# Mutating a nanobody against an actinomycete Suppressor of fused domain protein

The starting design is a 114-residue nanobody, numbered sequentially, and its target is a Suppressor of fused domain protein from Actinomycetes.

Target: MADFPPCDDVCGALEEHVRRFFGGRELEAFTWSAGPVLDQNPHFRVLRVRPKTRGGVWTYLSIGGWAATEGENHGLEFVLCTESADPRAVELLAMTAHYHRGGKLGLGHTVPIGEPWLPGSACDHLLVSLPYPFGPDLQTCHVGDRHVDFLWLLPITEAERAFKVASGLEALESRFDQVGLRYWQPGRPSAVRSDGRPEARSKDRM

Starting design: DVQLQESGGGLVQAGGSLRLSCAASGSLSSFEKKGWWRQAPGKEREFVARISKKGKITLADSVKGRFTISIDSAENTLALQMNRLKPEDTAVYYCFAAGSSIYWGQGTQVTVSS

Modelled complex:
């Protein structure tokens, strides 16, 4: 089978997958009528999932990021978690999908935001990670012969990004896991000190 | 696909011990990471313990000194020894194996009564 389903069929199947995983939760779709996100996929949208309990985690998922590799049998979608409902999360997913079109993102890649992901946060990058809090029932969706993975966008600080470059993704993930990272909180402390930049610390003291 | 199946969960009094086991249909040694996550009622899934392909062990700070993770390559099983259990350890425990993708077990319930 060389043929792939039409674009709207793939987006529809992905949305059904997300709704099935979050069954019983309130979901809202955010769509665009115009703009660069539609250049890649005119059916692009973001789904927002309300937490089960007051004070729980909001989850945002892209539908349409897969189109960046439309001619291949593997595609990516992205997941972002927040402490509260915030339209900025919708914008960040659209930005990431656009970035993926140009740069082809994968596990361990980082996306610079150029500013805090949310007001008051030190996190100004997004790390593309496996969706450990959700597992394979969310991560993997098959649409015909096409395999689509939902990957986690984890807001990280510049210190954490630099630590990853210096010490590797596994080292950073171990620090996140050890501290029980509160990835949805904009005000969370960094899991690593600025020690990941020993050159800057040395020069600052001399 | 690798299939993972947990066993050893149950009800135990605070201060007690349980040993969880995870049997795998494919070689666990080939994965970059294998370990355990847990999910308590109303809470997000959280990391418990991991052992890397090279044998490096990582434990969540909340379980250090109480939990031990090990792998038996000959039996192709992953184990979690849980000692000095507390009511806050009550959760469904999931075995996982990860590389370019993640495989999870169905989970086993651990309930620690006071």
């Amino acid at each position: 089978m060389a043929d792939f389903p039409p674009c709207d069929d793939v987006c529809g199947a992905l949305e059904e997958h997300v709704r099935r995983f979050f069954g019983g939760r309130e979901l809202e779709a955010f769509t665009w009528s115009a703009g660069p996100v539609l250049d890649q996929n005119p059916h692009f949208r973001v789904l927002r999932v309300r937490p089960k309990t007051r004070g729980g985690v909001w989850t945002y998922l892209s539908i349409g990021g897969w189109a960046a590799t439309e001619g291949e049998n593997h595609g990516l979608e992205f997941v972002l978690c927040t402490e509260s409902a915030d339209p900025r999360a919708v914008e960040l997913l659209a930005m990431t999908a656009h970035y993926h079109r140009g740069g082809k993102l994968g596990l361990g890649h980082t996306v610079p935001i150029g500013e805090p992901w949310l007001p008051g946060s030190a996190c100004d990058h997004l790390l593309v990670s496996l969706p450990y809090p959700f597992g394979p029932d969310l991560q993997t969706c098959h649409v015909g012969d096409r395999h689509v993975d939902f990957l986690w966008l984890l807001p990280i600080t510049e210190a954490e990004r630099a630590f990853k470059v210096a010490s590797g993704l596994e080292a950073l993930e171990s620090r996140f896991d050890q501290v029980g990272l509160r990835y949805w909180q904009p005000g969370r402390p960094s899991a690593v000190r600025s020690d990941g930049r020993p050159e800057a610390r040395s020069k600052d003291r001399m | 696909d690798v299939q993972l199946q947990e066993s050893g969960g149950g009800l135990v009094q605070a201060g007690g011990s349980l040993r969880l086991s995870c049997a795998a249909s494919g070689s666990l040694s080939s994965f970059e990471k294998k370990g355990w996550w847990r999910q308590a009622p109303g809470k997000e899934r959280e990391f418990v313990a991991r052992i890397s392909k090279k044998g490096k062990i990582t434990l969540a700070d909340s379980v250090k000194g109480r939990f031990t993770i090990s792998i038996d390559s000959a039996e192709n099983t992953l184990a979690l020894q849980m000692n000095r259990l507390k009511p806050e350890d009550t959760a469904v425990y999931y075995c996982f194996a990860a590389g370019s993708s993640i495989y999870w077990g169905q989970g086993t319930q651990v309930t620690v009564s006071s």

The binder's W37, F96, I102 and W104 gather around target Y132. Binder K33 and R50 form salt bridges to an acidic helix carrying target E170, E173 and D177, while binder T58 and D61 meet target S174 and Q178. All structures and binding effects here are computed, not measured. Each round mutates the incumbent, the best design so far.

## Round 1: K33R, S100R, I102Y

Introduce these mutations and what you get is a large predicted decline in binding. The variant has no reliable placement. Binder K33 (CDR1) bridged target E170 and E173, and I102 (CDR3) packed against target L130, P131 and Y132. Larger side chains may crowd either site, but neither effect is separable from S100R.

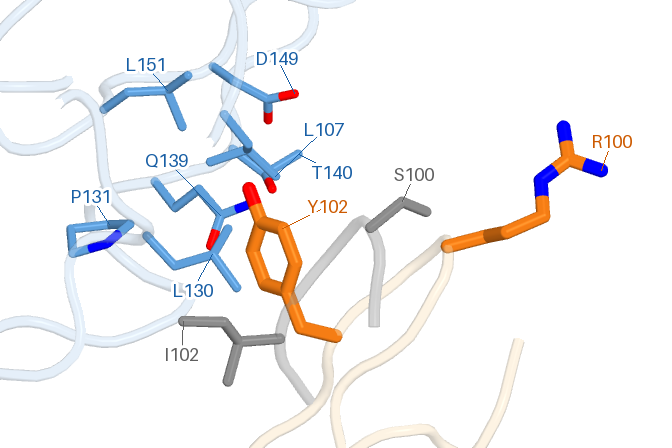
I102Y and S100R overlaid on the earlier pose near target L107, L130 and Q139, with old side chains gray, new ones orange and target residues blue. Dashes in these pictures mark polar contacts in a single prediction; some don't hold up in repeat predictions, and the text doesn't count them.

## Round 2: L59T, I102V

This pair is probably a much worse binder, by prediction. Its position on the target becomes uncertain. Binder L59 (CDR2) only grazed target Q178, so suspicion falls on valine underfilling the site at 102.

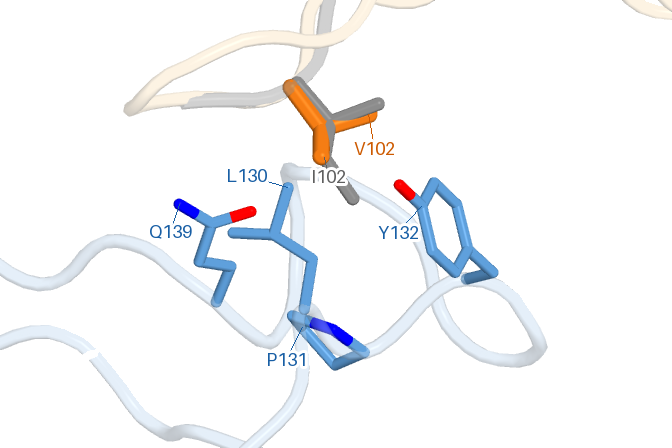
I102V beside target L130, P131, Y132 and Q139.

## Round 3: R50V, I102E

The mutant is classified as strongly affinity-reducing in the model. No dependable pose remains. Valine cannot reproduce the salt bridges from binder R50 (CDR2) to target E170 and D177, and glutamate brings charge to a largely nonpolar patch. Either could matter.

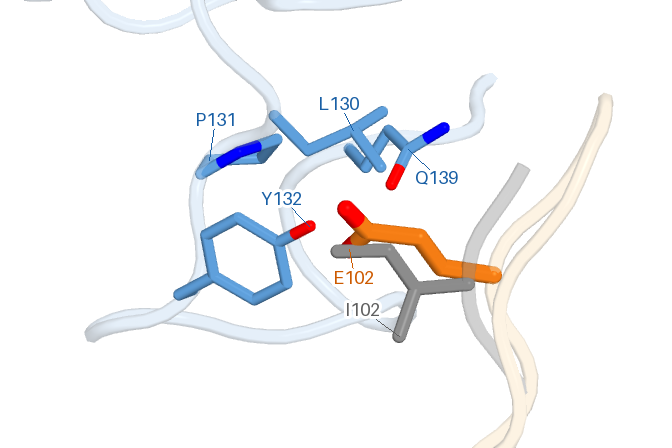
I102E overlaid on the earlier pose near target L130, P131 and Y132.

## Round 4: R50N, A98Q, I102M

These mutations raise a flag for a large predicted affinity loss. Docking is unresolved. Asparagine shortens binder position 50, methionine reshapes 102, and glutamine enlarges 98, which brushed target L130 and Y132. No single cause stands out.

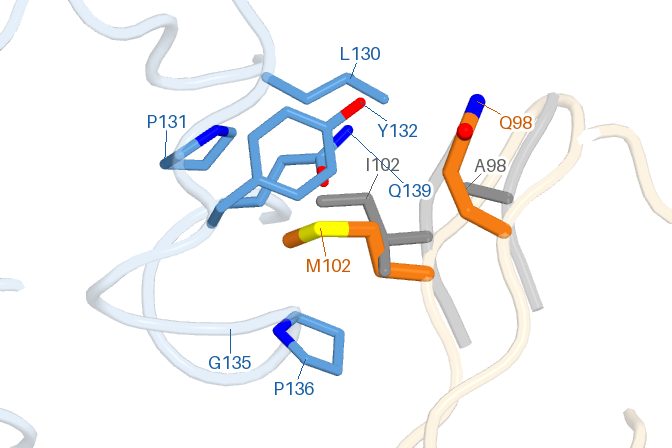
I102M and A98Q near target L130, Y132 and Q139.

## Round 5: S100R

If S100R is introduced alone, binding is expected to weaken. The pose becomes doubtful, although binder S100 (CDR3) made only glancing contact with target L107 and L130. The contacts do not explain this.

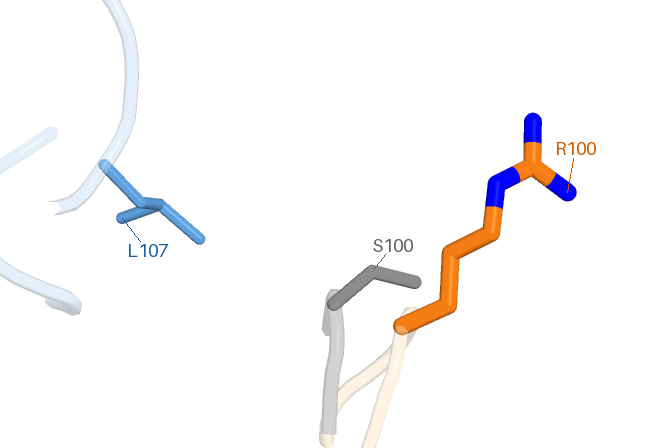
S100R overlaid on the earlier pose near target L107.

## Round 6: K56Q

Introduce K56Q and you get essentially no shift in predicted binding. Binder K56 (CDR2) skimmed target S174, and glutamine makes no consistent contact, suggesting a peripheral position. The starting design remains the incumbent.

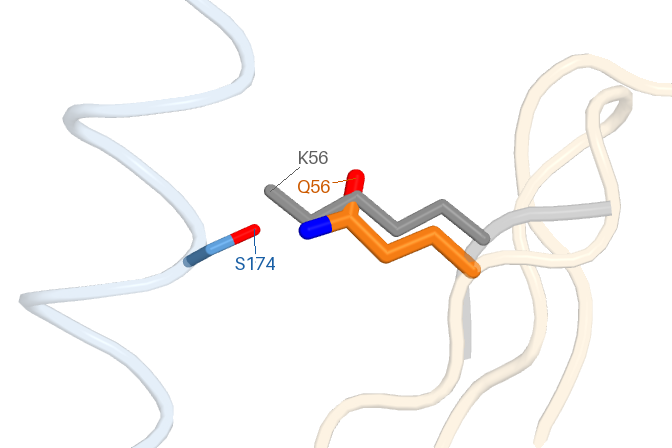
K56Q near target S174.

## Round 7: T58L, L59R, S101Q

The model marks this trio as probably a much worse binder. It finds no convincing placement. Leucine lacks the hydroxyl with which binder T58 can hydrogen-bond to target S174. Binder S101, which bonded to target Q139, changes too, as does L59, so blame stays unassigned.

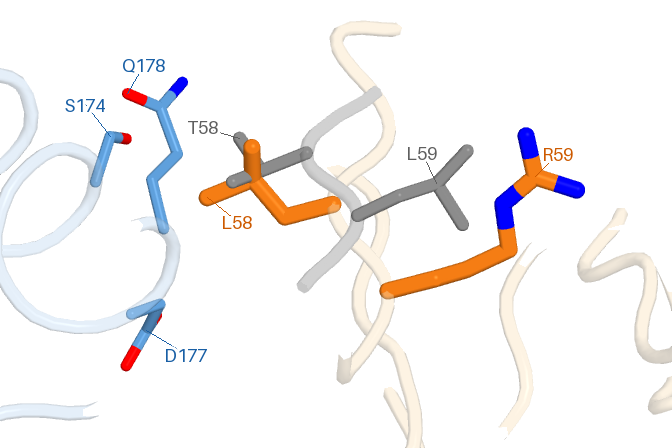
T58L and L59R near target S174, D177 and Q178.

## Round 8: R50H

R50H is classified as strongly affinity-reducing by prediction. The binder no longer settles on the target. Histidine is shorter than arginine and mostly uncharged, so it plausibly cannot replace the links to target E170, S174 and D177.

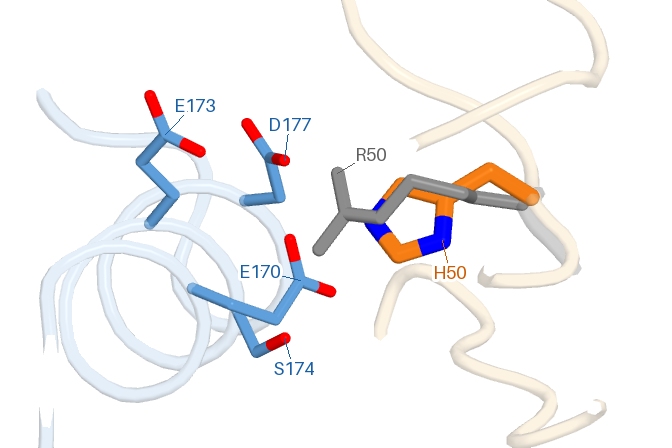
R50H overlaid on the earlier pose near target E170, S174 and D177.

## Round 9: L59W, I102A

The flag on this pair is a steep predicted affinity loss. No trustworthy complex emerges. Alanine removes most of the binder side chain that covered target L130, P131 and Y132, though tryptophan's bulk near target Q178 may also contribute.

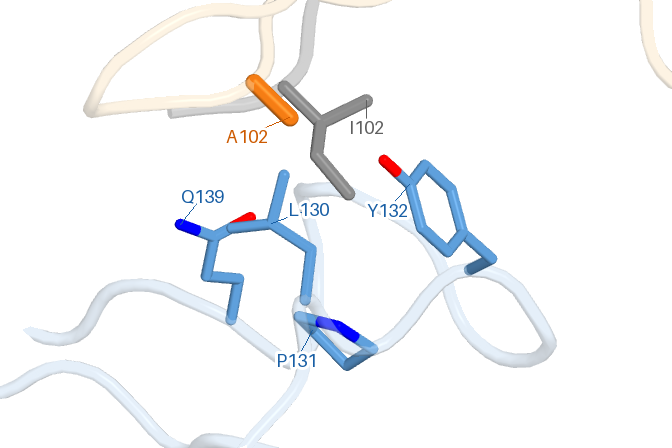
I102A beside target L130, P131 and Y132.

## Round 10: K33I, R50L, L59H

If these mutations are introduced, binding is expected to weaken sharply. The orientation is undetermined. Both binder side chains that bridged to the target's acidic helix become hydrocarbons, probably leaving its carboxylates without partners. The share due to L59H is unknown.

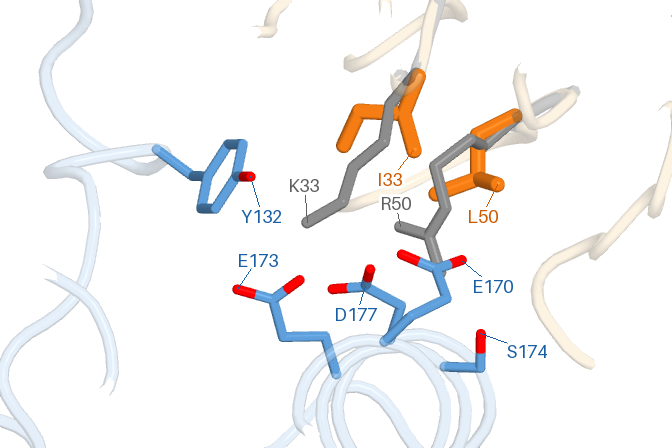
K33I and R50L overlaid on the earlier pose near target Y132, E170, E173 and D177.

## Round 11: A98V, G99K

Introduce this pair and predicted binding declines. The pose is unreliable. Both small CDR3 residues lightly touched target L130, and larger ones may crowd it or alter the binder loop's shape.

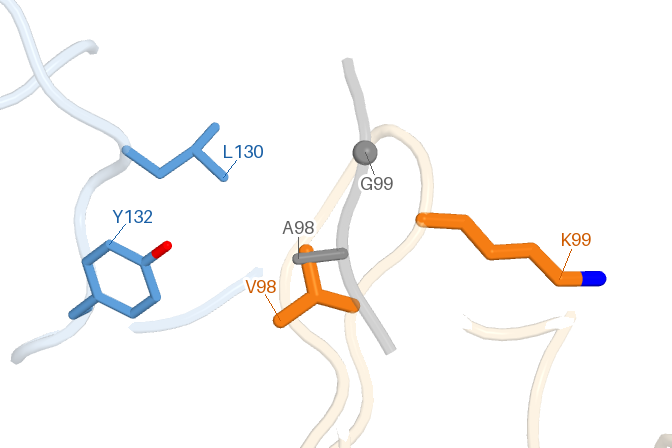
A98V and G99K near target L130 and Y132.

## Round 12: R50T, S101L, I102M

This variant is probably a far worse binder, according to the model. It lacks a credible docking position. Threonine shortens the binder's reach toward the acidic helix, leucine removes a hydroxyl near target Q139, and methionine is more flexible than isoleucine. Their effects cannot be separated.

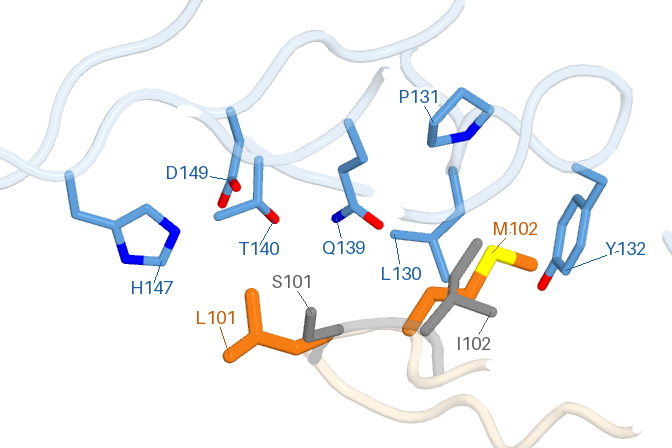
I102M and S101L near target L130, Y132, Q139 and D149.

## Round 13: F96I

F96I is classified as strongly affinity-reducing in the prediction. The complex loses definition. Binder F96 (CDR3) lay against target Y132, and isoleucine is hydrophobic but has no ring, suggesting that aromatic size and shape matter here.

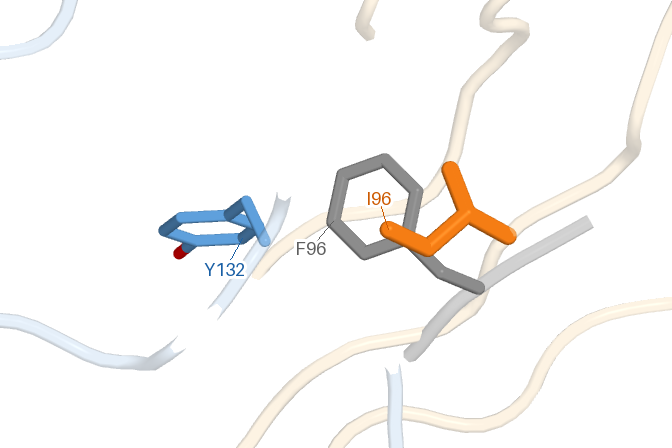
F96I beside target Y132.

## Round 14: L59V, I102L

These mutations are flagged for a large predicted affinity gain. Binder V59 still only grazes target Q178. Binder L102 keeps the packing against target L130, P131 and Y132 and adds a backbone hydrogen bond to target Q139. Leucine branches farther from the backbone than isoleucine, which may seat CDR3 better, though neither mutation is tested alone. Both enter the new incumbent.

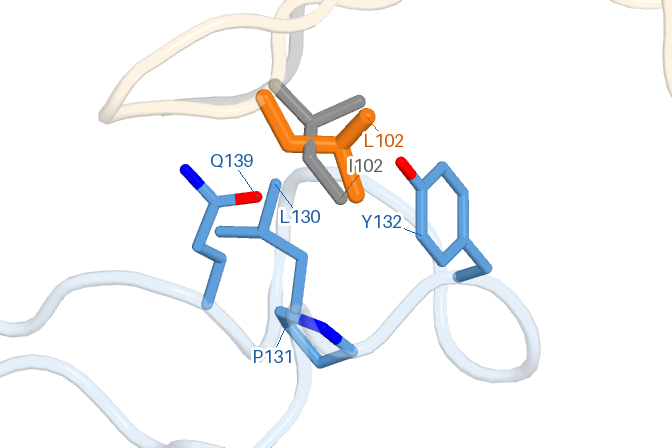
I102L beside target L130, P131, Y132 and Q139.

## Round 15: V59F, L102D

If this pair is introduced, binding is expected to weaken greatly. The pose can no longer be trusted. Aspartate puts a short, charged group where binder L102 made nonpolar contacts, a likely penalty, while phenylalanine adds bulk near target Q178. The incumbent keeps V59 and L102.

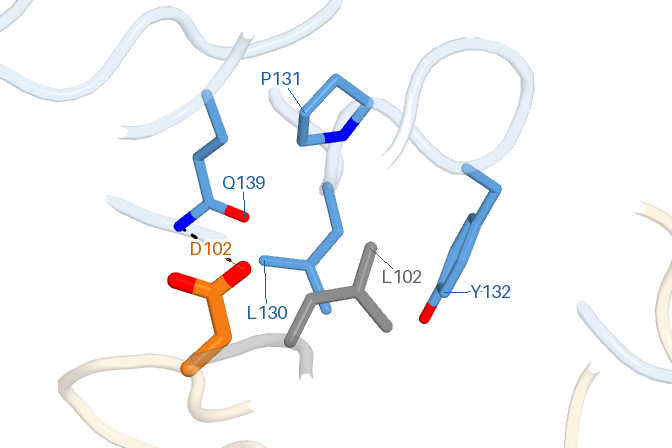
L102D beside target L130, P131 and Y132.

## Round 16: R50Y, K54D, S101R

Introduce these mutations and what you get is an improvement in predicted binding. Binder S101 had been only brushing target L130 and Q139. R101 packs against Q139, hydrogen-bonds to target T140 and forms a salt bridge with target D149. Binder Y50 gives up arginine's salt bridges and rests lightly on the acidic helix, while position 54 makes no steady contact before or after.

Elsewhere, binder S52 gains a hydrogen bond to target E170, binder E32 sits near that same negative charge, and binder K33 and D61 lose salt bridges to target E170 and R201, respectively. R101 may outweigh these costs, but it is not isolated. All three mutations carry forward.

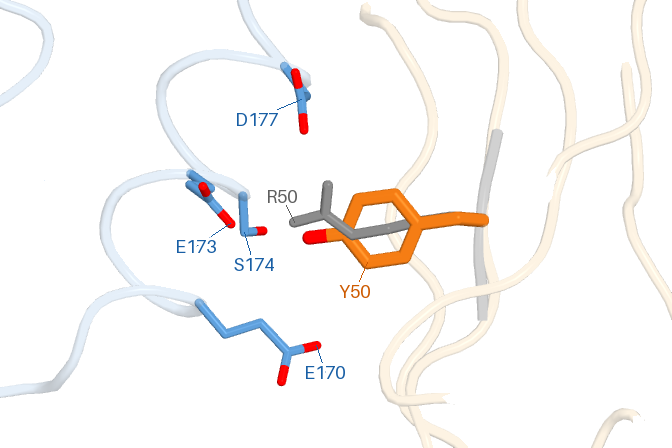
R50Y beside target E170, E173, S174 and D177.

## Round 17: S100R

On this incumbent, S100R is probably a neutral change for predicted binding. Like serine, arginine only skims target L130. The contrast with round 5 suggests that its effect depends on the surrounding binder sequence. The incumbent keeps S100.

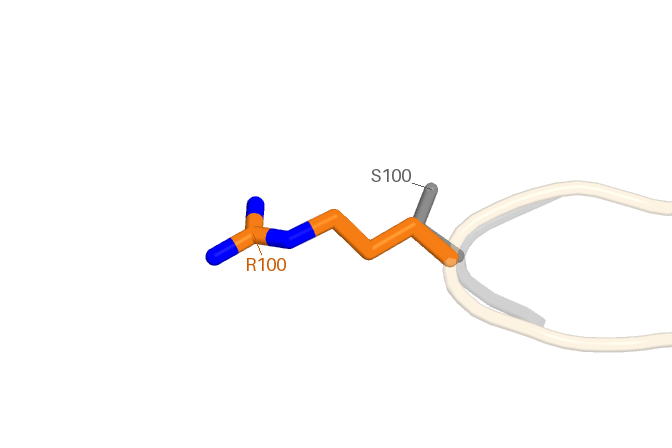
S100R, with no target residue close enough to be drawn.

## Round 18: F96Y

F96Y is classified as affinity-enhancing in the model. The binder's ring still packs against target Y132, and the contact changes lie elsewhere. Binder Y50 now packs against target E170 and hydrogen-bonds to it, including to its backbone. Binder E32 no longer sits close to E170, and S52 loses its hydrogen bond there. The added hydroxyl may therefore act indirectly, by adjusting the fit. F96Y is kept.

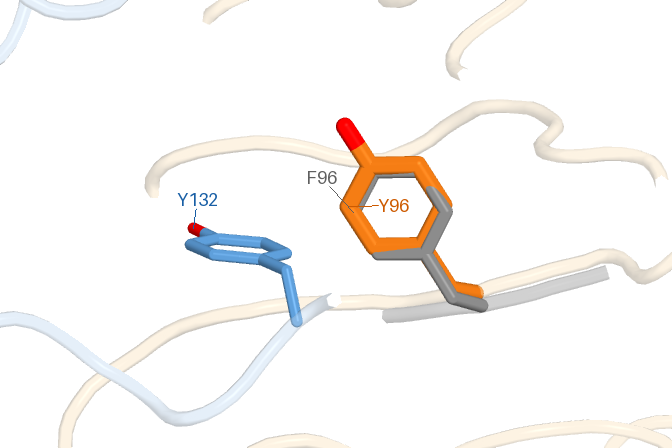
F96Y beside target Y132.

## The final design

The best design carries R50Y, K54D, L59V, F96Y, S101R and I102L. It is predicted to bind far better than the start, with a confidently modelled interface.

Final design: DVQLQESGGGLVQAGGSLRLSCAASGSLSSFEKKGWWRQAPGKEREFVAYISKDGKITVADSVKGRFTISIDSAENTLALQMNRLKPEDTAVYYCYAAGSRLYWGQGTQVTVSS

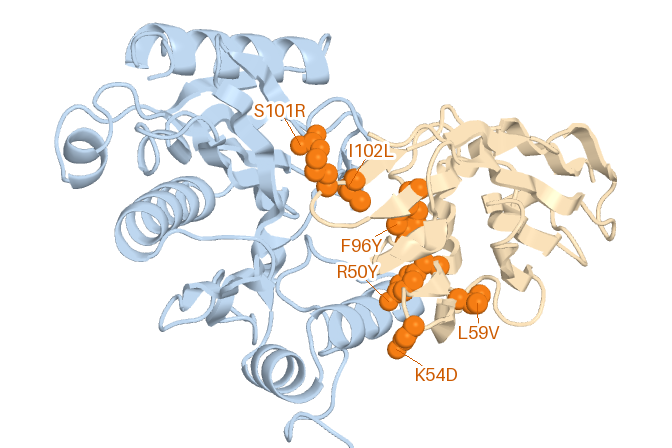
The final complex, with the target pale blue, the binder pale orange and side chains that differ from the start as orange spheres.

## What this target wants

Around target Y132, the predictions favor close nonpolar packing from binder W37 and W104, an aromatic ring at 96, preferably tyrosine, and leucine at 102. Every other replacement at 102 fares poorly, though always alongside other mutations. Keeping 98 and 99 small is favored.

Along the acidic helix, the predictions favor binder K33 for salt bridges and a long side chain able to hydrogen-bond at 50, either arginine or, in the final context, tyrosine. Binder T58 and D61 supply hydrogen bonds to target S174 and Q178, and R101 reaches target T140 and D149.

The predictions argue against shorter or aliphatic residues at binder position 50, losing the ring at 96, and acidic or undersized side chains at 102.